User: Which surface of the target does this 65-residue minibinder cover? The target is the ubiquinol-cytochrome c reductase iron-sulfur subunit from Flavobacteriaceae.

Target: MLRVSKGEFQQVKGEKQIERDFVVIQSHSMRYPIGIFKTQNSDYLASLMQCTHRGCELNIGGGIFNCPCHGSEFDPSGRVLEGLAEENLKSFEITADNENIYVHVS

Starting binder: DLIVRQHVSDGFYIEKENGEVSVHRNLGYSGPLLPEDEAKDIYEYLKEQYSEDLAEAFLELFKQQ

A model of the two together, with the target as the first chain:
Amino acid sequence: MLRVSKGEFQQVKGEKQIERDFVVIQSHSMRYPIGIFKTQNSDYLASLMQCTHRGCELNIGGGIFNCPCHGSEFDPSGRVLEGLAEENLKSFEITADNENIYVHVS
Amino acid sequence: DLIVRQHVSDGFYIEKENGEVSVHRNLGYSGPLLPEDEAKDIYEYLKEQYSEDLAEAFLELFKQQ
């Protein structure tokens, strides 16, 4: 279980706090990173950043997951949008308390 | 011992591990280059929130795009 501070989704601009839409985490025990998007309802969506077409590591750009190898695209929930991938990304259950989210990787 | 990556733009991110912070190009990004006015905002953000050294490292990466 990976623990991530909710503060990782916040940044300060002057005296105001502005939220990030996503963060990426990498455990040394995993080959691929995990992309975590925060929804408008303050729910969290965690997806393995391994493309389901041929296993290339994904990027995040333009608010979605992008595969640099063959142009597959996946939405913030990991659903396939476009390209050669035909399956959604592996997703992880998230639980939370007031200060942290917990990504259940096994 | 978790690495956390926070994007400062589509083309650049910082990584945080064990209190260490570094800045990187997003090598998989092939979209528009980061405009100079946005790069100035990112530089000041990194300088204020982290360090002048990190902000200068970002500027060097920006100049290379």

Model: It covers a patch of strands and neighbouring loops. The binder's first strand pairs with the backbone of target Val24 and Gln26, while its side chains reach target Glu8, Arg20, Phe22 and His28. All structures and outcomes here are computed, with nothing measured experimentally.

User: Call the best design so far the parent. In the first trial, does Leu2→His enhance binding?

Model: No, predicted binding is essentially unaltered, so the parent stays. Binder Leu2, in the opening loop, rests against target Leu2, Ile25 and Ser27. Histidine keeps the Ile25 contact and hydrogen-bonds to the backbone of target Arg3, perhaps offsetting the lost packing.

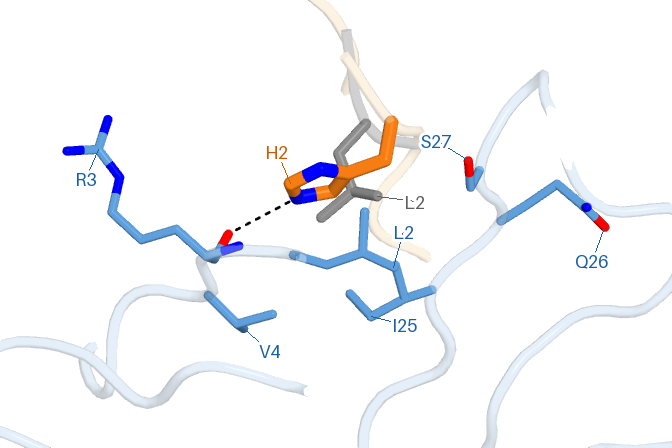
Leu2→His near target Leu2, Arg3, Ile25 and Ser27, with the old side chain gray, the new one orange and target residues blue. Only one of the repeated predictions is pictured each time, with dashes for its possible hydrogen bonds; the text goes by what most predictions agree on, which may be fewer bonds.

User: My colleague thinks Gln6→Arg + Asp10→Gln + Gln49→Lys binds more poorly than the parent. Is that true?

Model: Yes, it is predicted to bind far more poorly. Binder position 6 loses its hydrogen bonds to target Glu8, and loop position 10 lets go of target Gly61 and Gly62. A new hydrogen bond from Lys49, on the binder's helix, to target Gln10 apparently cannot compensate.

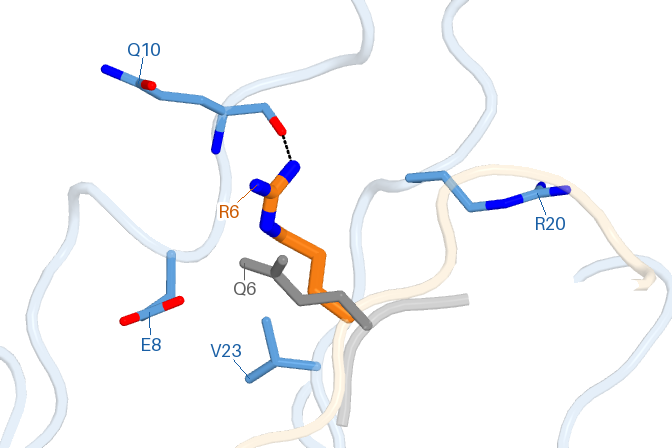
Gln6→Arg near target Glu8, Arg20 and Val23.

User: In which direction does Arg5→Phe + His7→Asp + Asp10→Tyr push binding?

Model: Sharply downward in the prediction, with no reliable placement of the binder. In the parent, Arg5 forms a salt bridge with target Glu57 and His7 lies against target Phe22. Losing either, or binder Asp10, could be responsible.

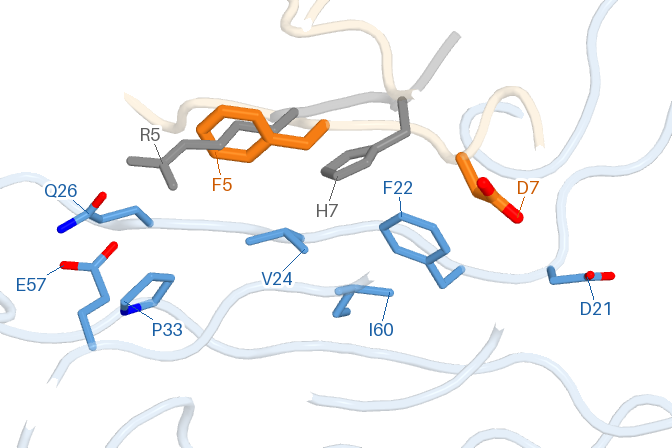
Arg5→Phe + His7→Asp near target Phe22, Val24 and Glu57.

User: I need a binder at least as good as the parent. Does Glu17→Ala clear that bar?

Model: Yes, it is predicted to match the parent, though it does not replace it. Alanine removes the second strand's hydrogen bond to target His28, and binder Tyr45 loses its bond to target Arg20. Both seem dispensable, although a new bond from binder Arg5 to target Gln26 may compensate.

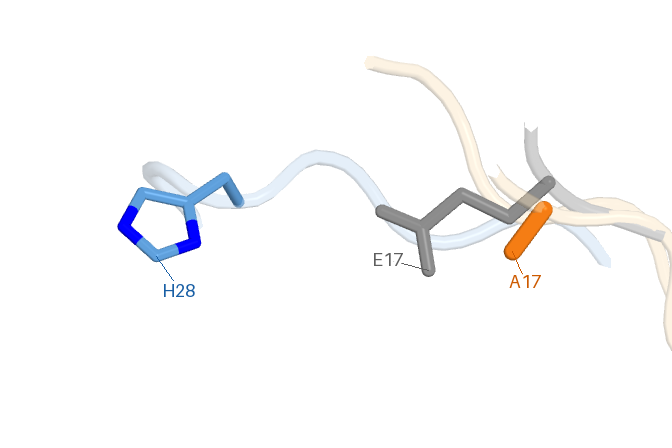
Glu17→Ala beside target His28.

User: Would you keep Val4→Ile + Gln6→Leu + Gln49→Asn or drop it?

Model: Either way; modelled binding doesn't shift, and the parent stays. Binder Ile4 meets target Glu8 as valine does, and position 49 remains peripheral. Binder Leu6 gives up the hydrogen bonds to target Glu8 but nestles against target Arg20 and Val23, possibly an even trade.

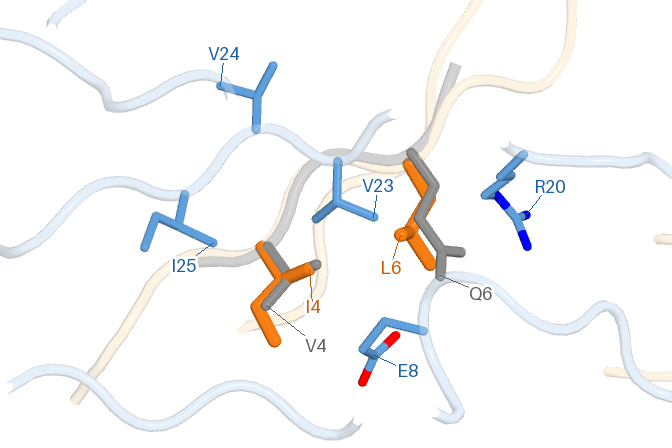
Val4→Ile + Gln6→Leu near target Glu8, Arg20 and Val23.

User: Is Asp10→Asn + Lys16→Met + Gly28→Asp expected to enhance or reduce affinity?

Model: It is expected to reduce it greatly, and no dependable complex emerges. Uncharged methionine cannot keep binder Lys16's salt bridge to target Glu8, but the loop mutations, near target Gly61 and Asn59, may also contribute.

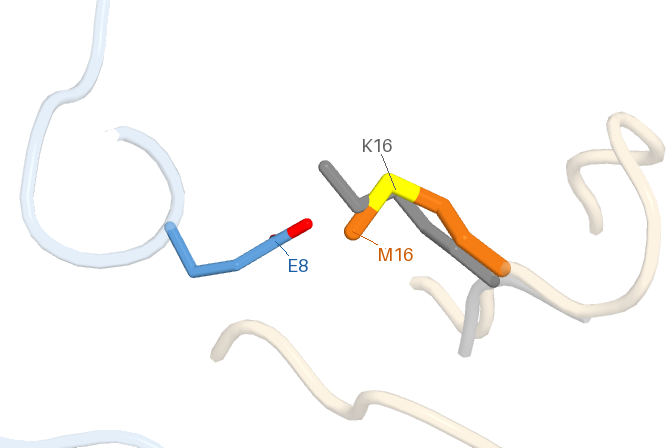
Lys16→Met beside target Glu8.

User: Is binding enhanced by Ile3→Arg?

Model: No, predicted binding is diminished. Arginine preserves the backbone pairing with target Gln26 but loses isoleucine's packing against target Gln26 and His28. This suggests that a branched, nonpolar side chain adds something beyond strand pairing.

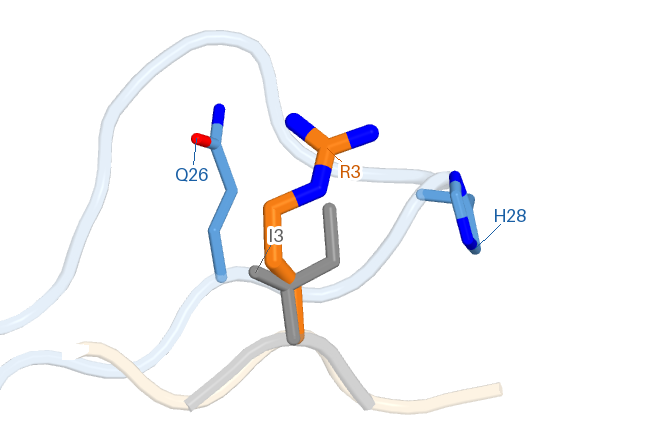
Ile3→Arg beside target Gln26 and His28.

User: My colleague suspects Gln6→Met weakens binding. Do you agree?

Model: Yes, the prediction supports your colleague. Methionine touches target Glu8 and Arg20, but lacks the amide with which glutamine hydrogen-bonds to that glutamate's backbone and side chain.

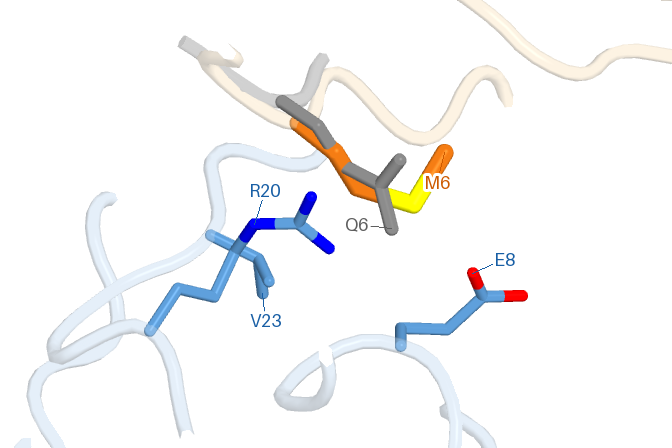
Gln6→Met near target Glu8, Arg20 and Val23.

User: Which way does Gln6→Gly move binding?

Model: Downward, as modelled. Glycine loses the same hydrogen bonds and only grazes target Arg20. Those bonds probably help, though the leucine-containing variant suggests other changes can make up for them.

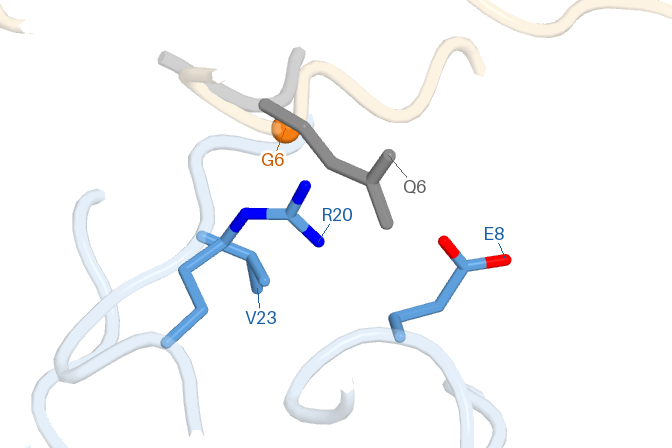
Gln6→Gly near target Glu8, Arg20 and Val23.

User: Does Arg5→Phe + Asp10→Gly + Lys16→Met at least equal the parent?

Model: No, it is predicted to fall far short, with its position on the target uncertain. It removes the charges that pair with target Glu57 and Glu8, plus the side chain bonding to target Gly62. Their separate costs are unknown.

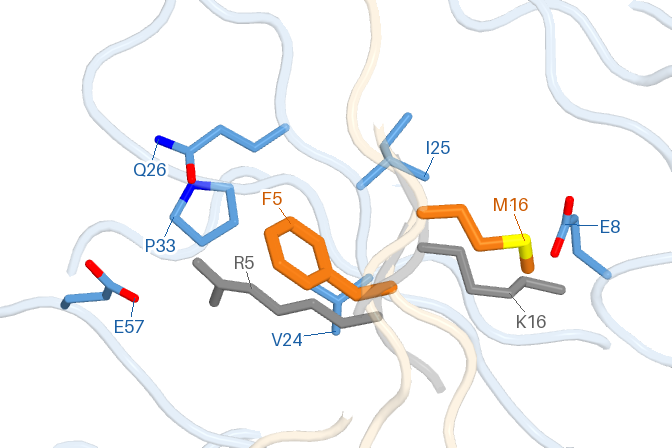
Arg5→Phe + Lys16→Met near target Glu8, Val24 and Glu57.

User: Should I keep or drop Asp1→Ser + Leu27→Glu + Lys47→Arg?

Model: Keep it; predicted binding improves, making this the new parent. Binder Ser1 only brushes target His28, as aspartate does, while loop position 27 and helix position 47 make no lasting contact. Binder Glu17 gains packing against target His28, but no single mutation can be credited.

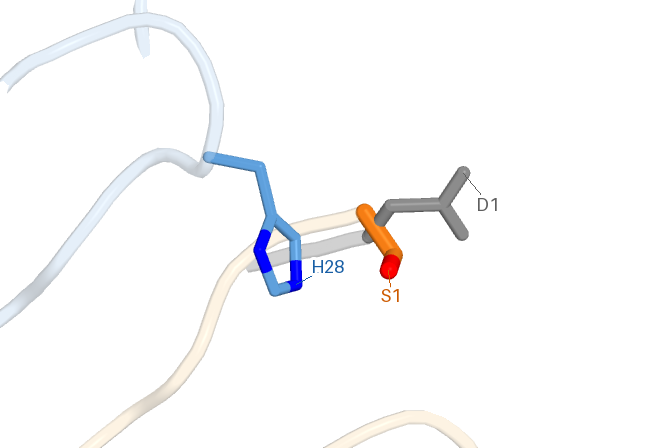
Asp1→Ser beside target His28.

User: Should Leu34→Asp raise or lower affinity?

Model: It is expected to raise it, and is carried forward. Neither side chain at this loop position engages the target. Elsewhere, binder Tyr29 gains packing against target Gly61 and Asn66 and a hydrogen bond to the Gly62 backbone, while binder Gly28 loses one to target Asn59. The benefit may come indirectly, through a loop adjustment.

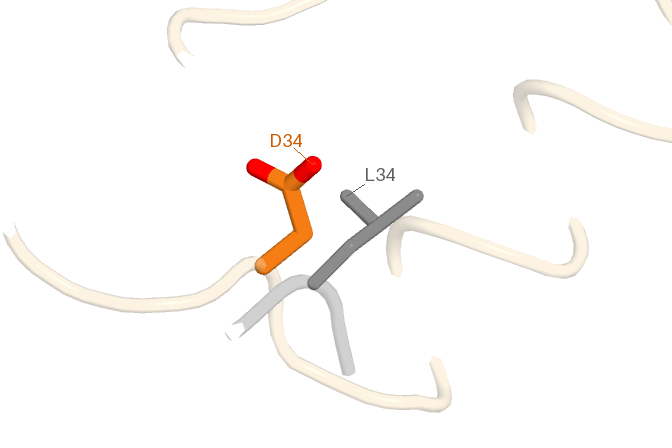
Leu34→Asp, with no target residue close enough to show.

User: Does Gln6→Glu + Asp10→Ala + Glu27→Pro strengthen binding?

Model: No, computed binding is greatly diminished. Binder Glu6 forms a salt bridge with target Arg20 but sits near target Glu8, which probably repels it. Binder positions 10, 26 and 29 also lose contacts along target Ile60 to Gly62.

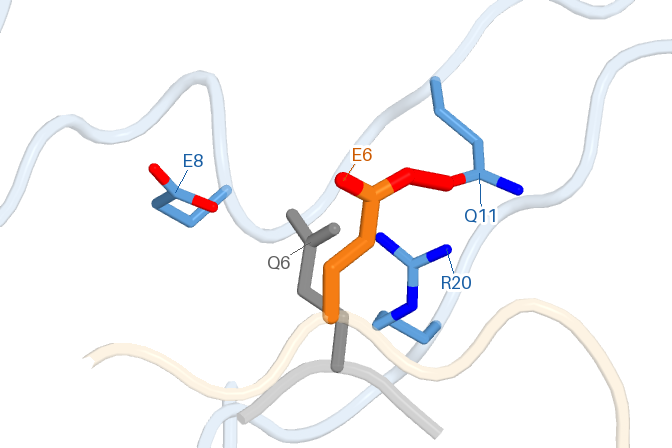
Gln6→Glu near target Glu8, Gln11 and Arg20.

User: My colleague expects His7→Phe + Val8→Glu + Gly11→Asn to bind more poorly than the parent. What is your opinion?

Model: It is predicted to bind more strongly, and becomes the parent. Binder Phe7 keeps the backbone bond to target Arg20 and lies against target Phe22 and Val24, where histidine meets Phe22 and Ile60. Binder Glu8, unlike valine, reaches the target, with a hydrogen bond to Gln11 and a salt bridge to Arg20. Binder Asn11 makes no persistent contact. Both nonpolar packing and charge pairing plausibly help.

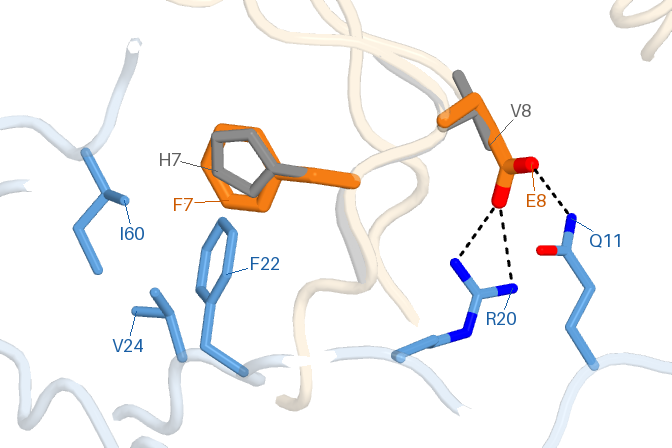
His7→Phe + Val8→Glu near target Gln11, Arg20, Phe22 and Val24.

User: Where does Tyr29→Phe push binding?

Model: Nowhere; predicted binding stays put, and the parent keeps tyrosine. The ring still leans on target Gly61, so the hydroxyl's lost bond to target Gly62 seems to matter little.

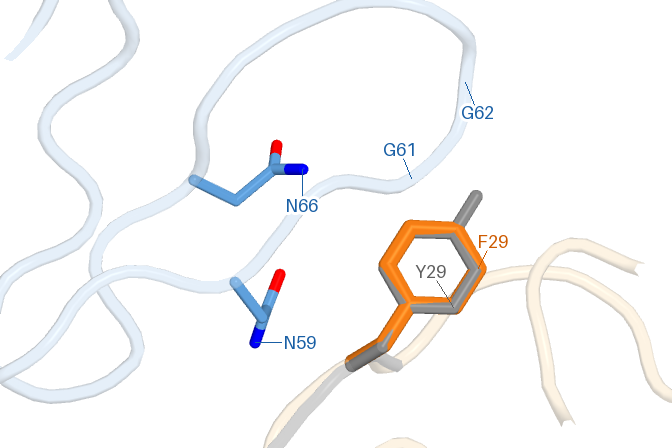
Tyr29→Phe near target Gly61 and Gly62.

User: Is Leu2→Tyr + Arg5→Gly + Tyr29→Pro at least as good as the parent?

Model: No, it falls far short in the prediction, without a trustworthy binding arrangement. The replaced binder residues all pack against the target, at Ile25, Val24 and Gly61 among others. Glycine may also loosen the pairing strand, and proline may distort the loop.

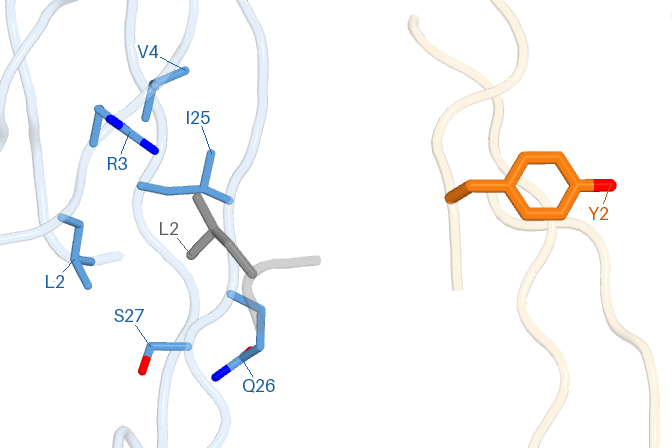
Leu2→Tyr, laid onto the parent's pose, near target Leu2, Ile25 and Ser27.

User: Would you keep Ile3→Thr + Gln6→Ala + Phe7→Met?

Model: Drop it; modelled binding suffers badly, and the new contacts are uncertain. The first strand may be losing several supports together: packing at target His28, hydrogen bonds to target Glu8 and aromatic contact with target Phe22.

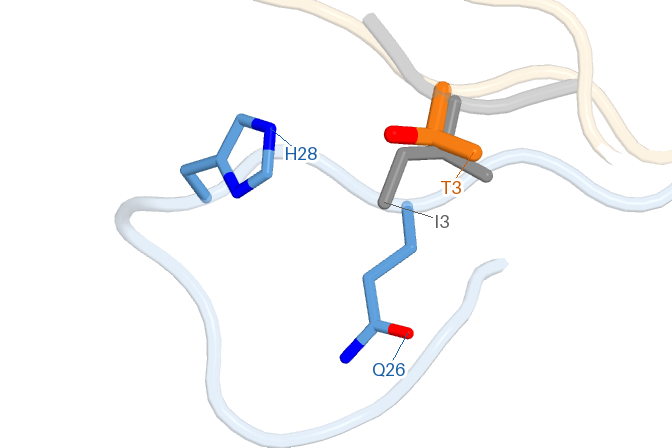
Ile3→Thr beside target Gln26 and His28.

User: Is Leu2→Trp + Ile3→Gln + Glu17→Gln likely to be affinity-enhancing or affinity-reducing?

Model: It is expected to be strongly reducing, and the binder cannot be placed reliably. Since binder position 17 tolerates alanine, likelier causes are tryptophan's bulk near target Ile25 or the loss of isoleucine beside target Gln26.

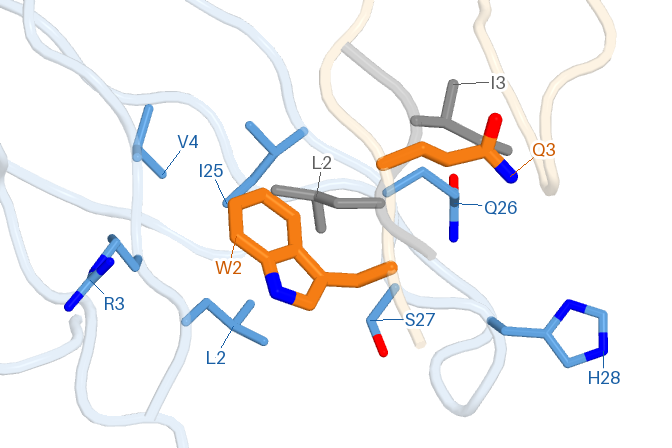
Leu2→Trp + Ile3→Gln near target Ile25, Gln26 and His28.

User: Is binding enhanced by Ile3→Leu + Asp10→Gly + Glu27→Ala?

Model: No, predicted binding is much diminished, with no convincing complex. Leucine keeps binder position 3 nonpolar but changes its shape, glycine removes the side chain reaching target Gly62, and binder Glu27 only skims target Asn59 in the parent. The effects cannot be separated.

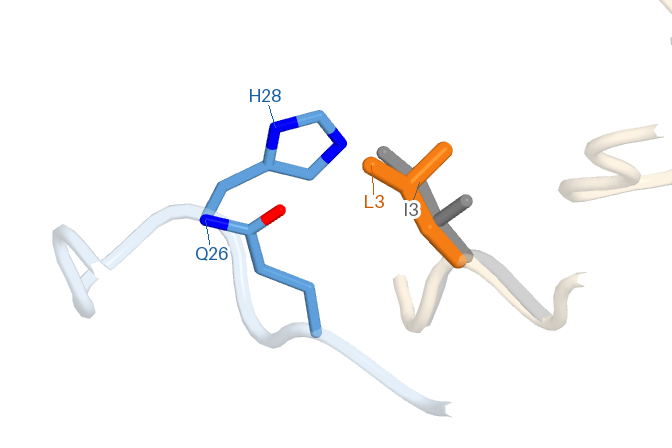
Ile3→Leu beside target Gln26 and His28.

User: Which design comes out best, and what does this target want?

Model: The best carries Asp1→Ser + His7→Phe + Val8→Glu + Gly11→Asn + Leu27→Glu + Leu34→Asp + Lys47→Arg, and is predicted to bind far better than the starting design.

Final binder: SLIVRQFESDNFYIEKENGEVSVHRNEGYSGPLDPEDEAKDIYEYLREQYSEDLAEAFLELFKQQ

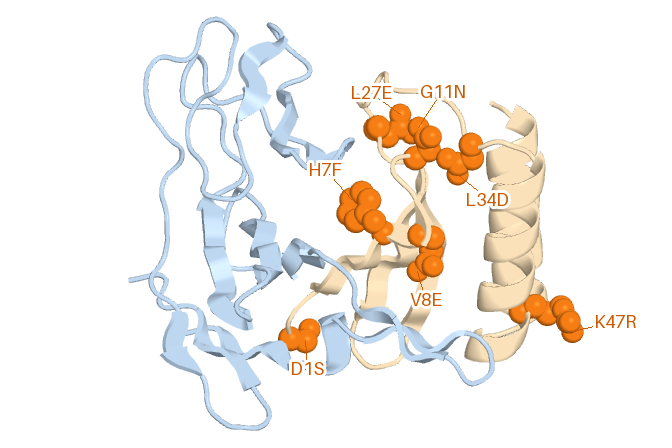
The final complex, with the target pale blue, the binder pale orange and side chains that differ from the start as orange spheres.

The predictions favor a binder strand paired with target Val24 and Gln26. Along it, they favor nonpolar Ile3 against target His28 and the neutral amide of Gln6 at target Glu8. Aromatic Phe7 by target Phe22 and acidic binder Glu8 by target Arg20 also appear suitable, although they are only tested together. Binder Asp10 and an aromatic ring at position 29 cover target Gly61.

They disfavor arginine at binder position 3 and methionine or glycine at position 6. Replacing binder Arg5, Asp10 or Lys16 also looks best avoided: every such variant is predicted to bind far worse, though each carries other mutations too.